Mutating a minibinder against NADH-quinone oxidoreductase subunit C

The target was NADH-quinone oxidoreductase subunit C.

Target sequence: MNASGGAGVSDSETRTDSREEAQAESLVLQRLREQCGDALREVKVWRNETTVILSRQDLVRVCRFLRDDPDLAFDFLSDVTGVDRLKLPQASPRFEVVYNLYSLQHRRRLRLKVRVDEGEAIPTVTGVWETANWHEREVYDLFGVPFEGHPDLRRILMPDDWEGHPLRKDYPVEASPRWWEEEPA

Starting binder sequence: MDYIERIKERLRYDYDDDGRFFYQRYTFEKNDDPSSPYYGYYLLTIEEYYDGEYEKREIWVKR

All structures and binding effects here were predicted by a model, and experiments might show something different.

The first variant changed binder isoleucine 4 to phenylalanine and phenylalanine 22 to tyrosine, and it scored level with the parent, the best design so far. Phe4 kept the loop's contact with target Leu157 and added Ile156, while Tyr22 settled against target Val83. Binder Arg12 meanwhile traded target Thr81 for Val83 and Glu96. Neither mutation was kept.

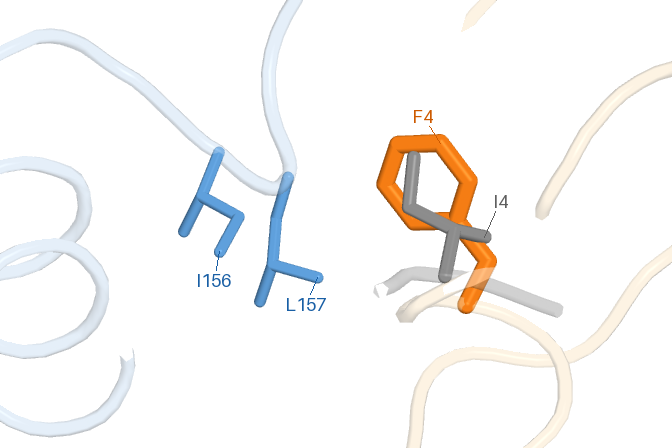
Isoleucine 4 to phenylalanine beside target Ile156 and Leu157, with the old side chain gray, the new one orange and target residues blue. The close-ups each come from a single predicted structure, whose polar contacts are dashed; the text follows the consensus of the predictions, so the two can differ.

Methionine 1 to valine, glycine 19 to glutamine and arginine 63 to histidine made no appreciable difference, so the parent stayed. Gln19 lay against target Trp46. His63 preserved the hydrogen bond to the target's Leu157 backbone and also met Met158 and Pro159, but the extra contact brought no predicted benefit.

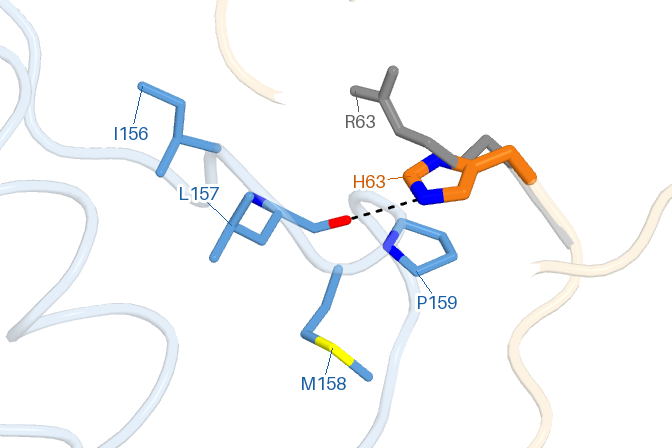
Arginine 63 to histidine, with target Ile156 through Pro159.

A variant with arginine 10 to isoleucine, aspartate 14 to alanine and glutamine 24 to leucine was inferior by the score and was dropped. The first strand lost its salt bridges from Arg10 to target Glu138 and from Asp14 to target Arg111 and Lys113. Leu24 met target Leu167, and the binder shifted. Removing both charged anchors at once may have been the cost.

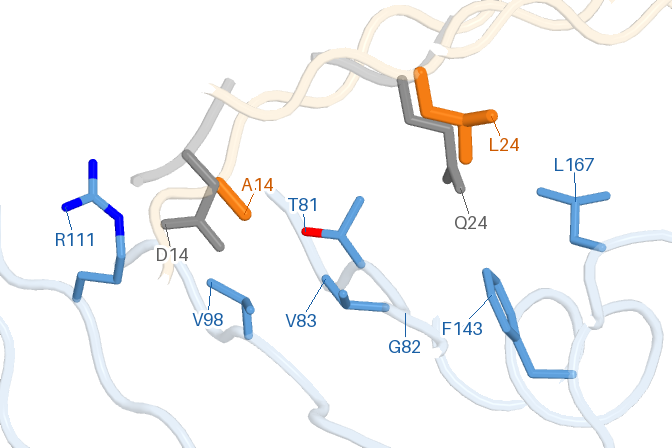
Aspartate 14 to alanine and glutamine 24 to leucine, with target Thr81, Arg111, Phe143 and Leu167.

Changing aspartate 14 to tyrosine and tyrosine 38 to arginine was neutral, and the parent remained. Tyr14 gave up the salt bridges but still rested on target Arg111, and it removed a negative charge from beside target Glu96, perhaps an even trade. Position 38 had no lasting target contact either way.

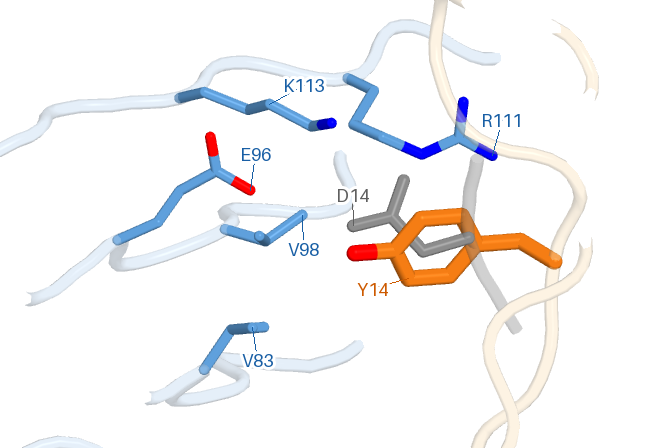
Aspartate 14 to tyrosine near target Glu96, Arg111 and Lys113.

Methionine 1 to phenylalanine, isoleucine 4 to glutamate and aspartate 18 to leucine were together expected neither to help nor to hurt, and were not retained. Phe1 only grazed target Trp134, as methionine had, while Glu4 let go of target Leu157 and Leu18 lost a faint contact with target Trp46. These loop positions seemed to contribute little.

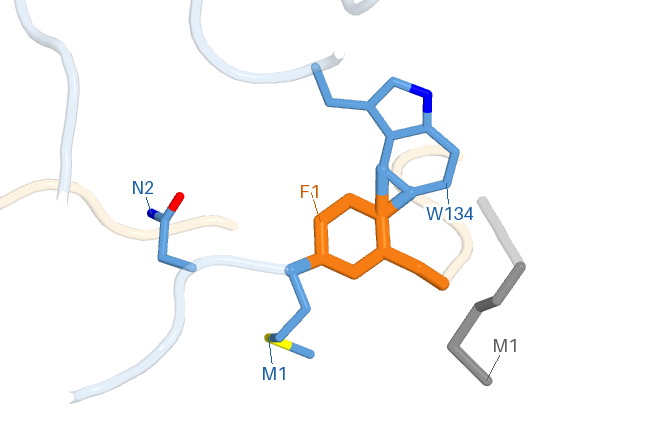
Methionine 1 to phenylalanine near target Trp134, with the old binder laid onto the new pose.

With arginine 10 to valine and tyrosine 15 to phenylalanine, the score was about the same and the parent stood. Val10 could not form the salt bridge to target Glu138. Phe15 stayed on target Trp46 but lost Arg47 and the backbone hydrogen bond to Lys113. The Arg10 bridge therefore looked dispensable here.

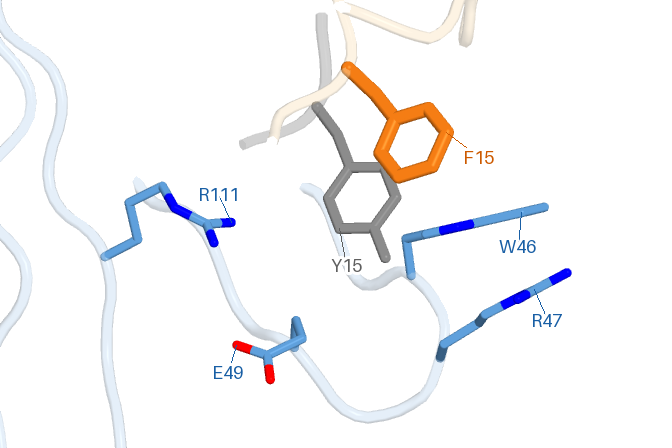
Tyrosine 15 to phenylalanine beside target Trp46 and Arg47.

The combination of methionine 1 to asparagine, tyrosine 26 to aspartate and arginine 57 to isoleucine was expected to hurt badly and was discarded. The model could not place this binder reliably. In the parent, Tyr26 hydrogen bonded to target Glu138 and lay against Leu142 and Leu167, so aspartate would plausibly put a charge beside another acid in greasy surroundings. Isoleucine also could not replace the side-chain hydrogen bond from Arg57 to the target's Pro166 backbone.

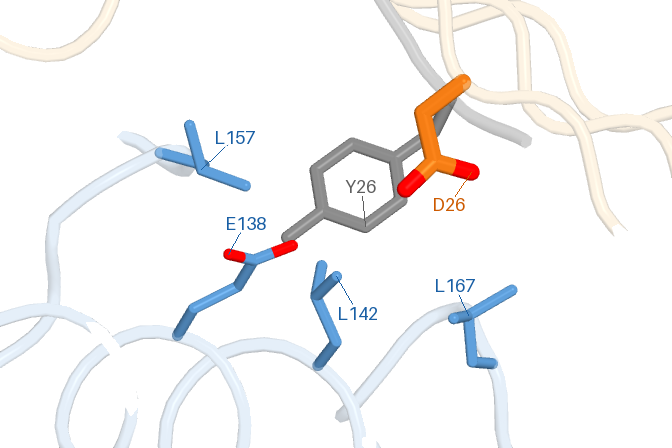
Tyrosine 26 to aspartate among target Glu138, Leu142, Leu157 and Leu167.

Aspartate 14 to tyrosine, tyrosine 26 to leucine and valine 61 to asparagine scored on a par with the parent and did not replace it. Leu26 retained only target Leu167, Asn61 only target Trp162, and Tyr14 left target Arg111 and Lys113. The binder shifted, its Tyr3 losing target Trp134, Glu138 and Ile156 while its Asp16 paired with target Lys113. A hydrophobic residue at 26 could apparently serve without the hydrogen bond.

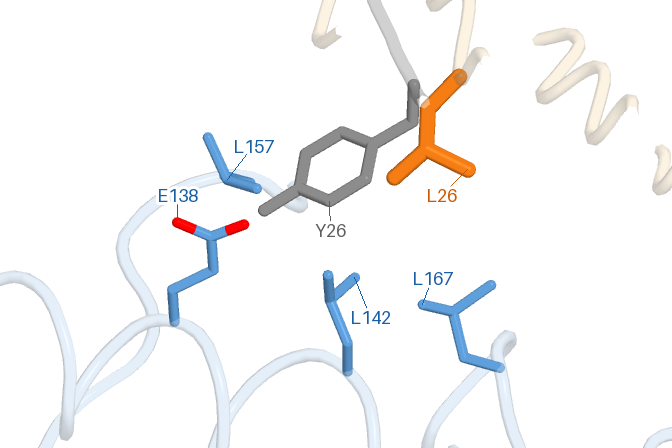
Tyrosine 26 to leucine, with target Glu138, Leu142 and Leu167.

Pairing tyrosine 15 to glutamine with isoleucine 46 to tryptophan gave a variant far inferior by the score, which was set aside. No trustworthy binding arrangement emerged. Tyr15 had covered target Trp46 and Arg47, and Ile46, on the third strand, had sat against target Leu167. Tryptophan may have been too bulky there, though the two effects could not be separated.

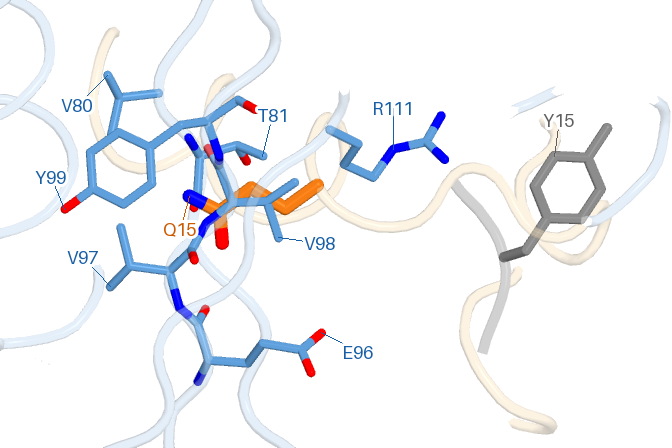
Tyrosine 15 to glutamine, with the variant laid onto the earlier design's pose near target Thr81, Glu96, Val98 and Arg111.

Arginine 10 to serine with tyrosine 15 to methionine left the score essentially unchanged, and the parent continued. Met15 held on to target Trp46, so that contact did not require a ring. Ser10 lost the salt bridge to target Glu138, but binder Lys8 formed one instead, possibly compensating.

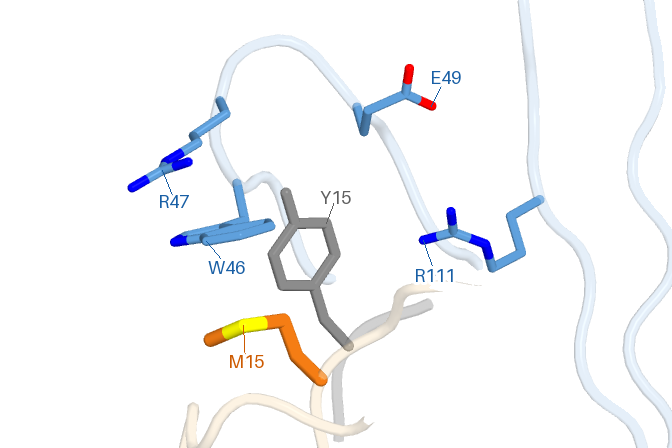
Tyrosine 15 to methionine next to target Trp46 and Arg47.

Mutating arginine 10 to methionine and phenylalanine 28 to isoleucine was expected to hurt, and neither was kept. Met10 lost target Glu138 and found no other partner, while Ile28 still touched target Leu157. Since valine and serine had been tolerated at 10, the missing ring at 28 was a suspect, but the contacts did not settle it.

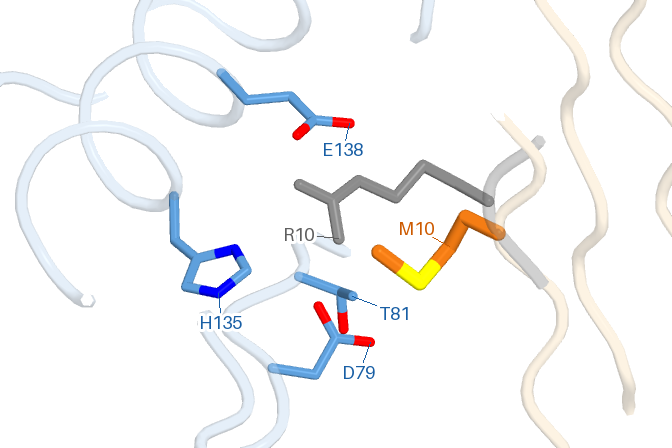
Arginine 10 to methionine near target Asp79, Thr81, His135 and Glu138.

Tyrosine 3 to phenylalanine and phenylalanine 28 to tryptophan roughly tied with the parent, which was retained. Phe3 lost the hydrogen bond to target Glu138 but remained against Trp134, Ile156 and Leu157, suggesting that the ring mattered more than its hydroxyl. Trp28 extended from target Leu157 to Met158.

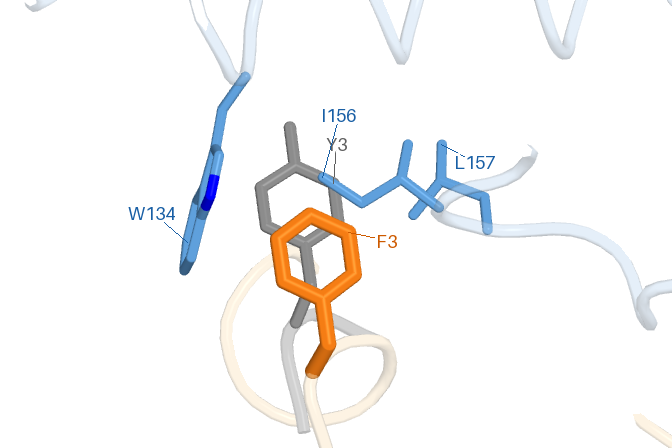
Tyrosine 3 to phenylalanine by target Trp134, Ile156 and Leu157, with the old binder laid onto the new pose.

Tyrosine 15 to proline plus glutamate 48 to aspartate was neutral by the score and was not carried forward. Even proline kept contact with target Trp46. The backbone hydrogen bond to target Lys113 disappeared, but binder Asp16 gained a salt bridge to that lysine. The shorter acid at 48 still reached target Lys169.

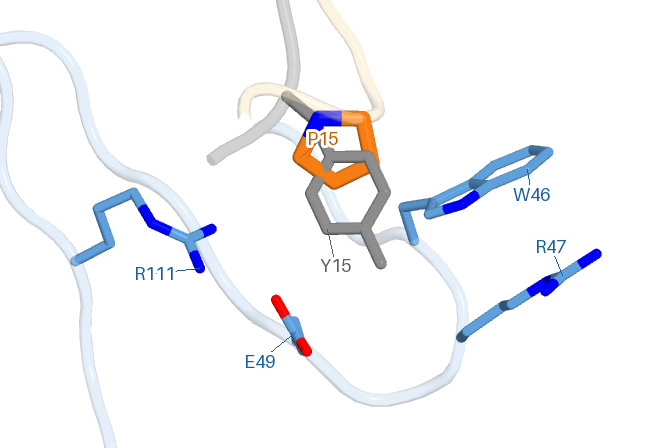
Tyrosine 15 to proline, with target Trp46, Arg47 and Arg111.

A variant carrying tyrosine 13 to aspartate, glycine 19 to asparagine and tyrosine 26 to aspartate was greatly inferior by the score and was rejected. Its position on the target was uncertain. Tyr13 and Gly19 had merely brushed target Arg111 and Trp46, respectively, so suspicion again fell on an acid at 26 beside target Glu138, although that mutation was never tested alone.

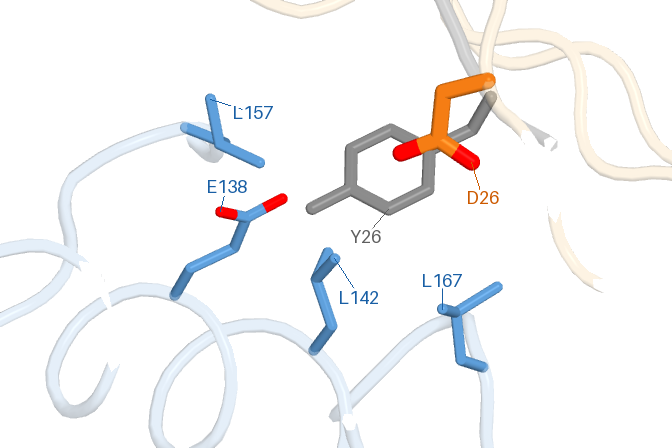
Tyrosine 26 to aspartate beside target Glu138, Leu142 and Leu167.

Tyrosine 13 to glutamate and glutamine 24 to methionine were together expected to help, and this variant became the parent. Gln24 had skimmed target Thr81, Gly82, Phe143 and Leu167, whereas Met24 packed against Leu167. Glu13 made no persistent contact, and binder Tyr15 came off target Trp46. A flexible nonpolar chain at 24 probably suited this patch, though the credit could not be assigned. Leucine had reached the same target residue in an inferior variant, but that one had also lost salt bridges.

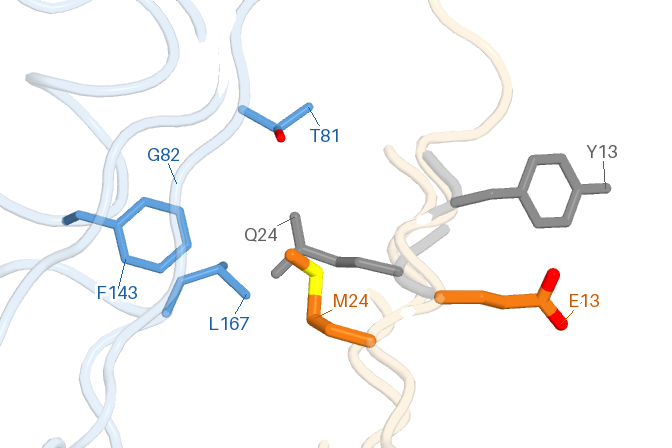
Glutamine 24 to methionine and tyrosine 13 to glutamate, with target Thr81, Gly82, Phe143 and Leu167.

On this parent, tyrosine 3 to tryptophan, leucine 44 to valine and arginine 57 to leucine were expected to hurt severely and were dropped. The model found no dependable placement. Tyr3 had fitted against target Trp134, Glu138 and Ile156, where a larger ring might crowd. Leu44 had rested on target Pro166, and Arg57 had hydrogen bonded to that proline's backbone. Both variants that replaced Arg57 fared very poorly, though each carried other mutations.

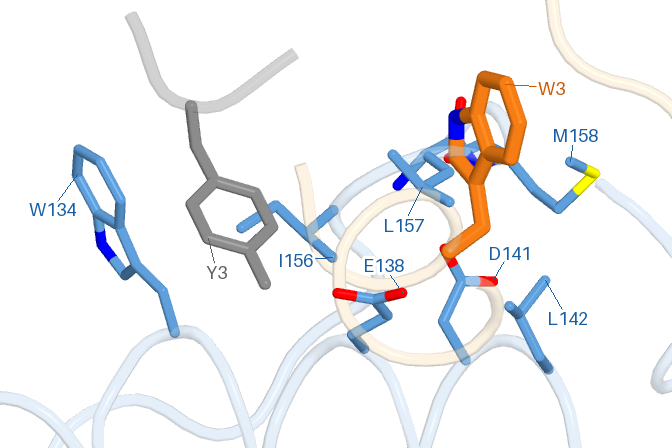
Tyrosine 3 to tryptophan, with the variant laid onto the earlier design's pose near target Trp134, Glu138 and Ile156.

Arginine 12 to histidine, phenylalanine 28 to tyrosine and glutamate 48 to aspartate produced a variant superior by the score, and all three were kept. Arg12 had hydrogen bonded to target Thr81 and touched Val83; the compact His12 nestled against target Thr81, Val83 and Val98. Tyr28 gave up target Met158 but stayed on Leu157 and added a hydrogen bond to its backbone. Asp48 lay against target Lys169, which glutamate only grazed in this parent. Elsewhere, binder Glu13 and Asp14 engaged target Arg111, and binder Arg57 reached the target's Arg168 backbone. Because Asp48 had appeared in a neutral variant, positions 12 and 28 were the likelier contributors.

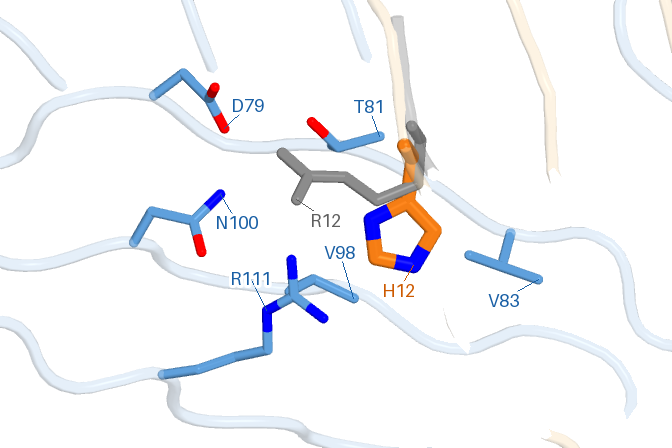
Arginine 12 to histidine among target Asp79, Thr81, Val83 and Val98.

That variant was the best overall, far superior to the start by the score and with a confidently predicted interface. It carried His12, Glu13, Met24, Tyr28 and Asp48.

Final binder sequence: MDYIERIKERLHEDYDDDGRFFYMRYTYEKNDDPSSPYYGYYLLTIEDYYDGEYEKREIWVKR

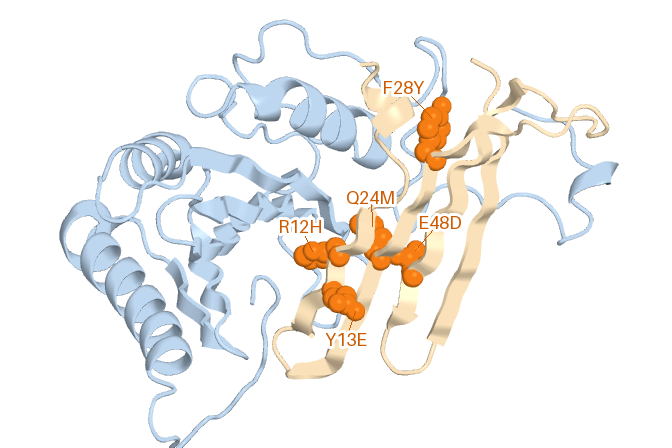
The whole final complex, with the target pale blue, the binder pale orange and side chains that differ from the start as orange spheres.

The predictions favored a binder sheet with a nonpolar center: Met24, Tyr26, Leu44 and Ile46 over target Leu142, Phe143, Pro166 and Leu167, with Ile59 and Val61 on target Trp162. They also favored a phenylalanine-sized ring at binder position 3, an aromatic at 28 beside target Leu157, and a compact histidine at 12 against the target's strands. Around these, binder Tyr28, Arg57 and Arg63 hydrogen bonded to target loop backbone, and binder acids at 14 and 48 faced target Arg111, Lys113 and Lys169. Binder positions 1, 4 and 15 accepted varied side chains.

The changes to avoid, all inferred from combined mutations, were an acid at binder position 26, tryptophan at 3 or 46, an aliphatic residue at 57 or perhaps 28, and removal of the charges at 10 and 14 together.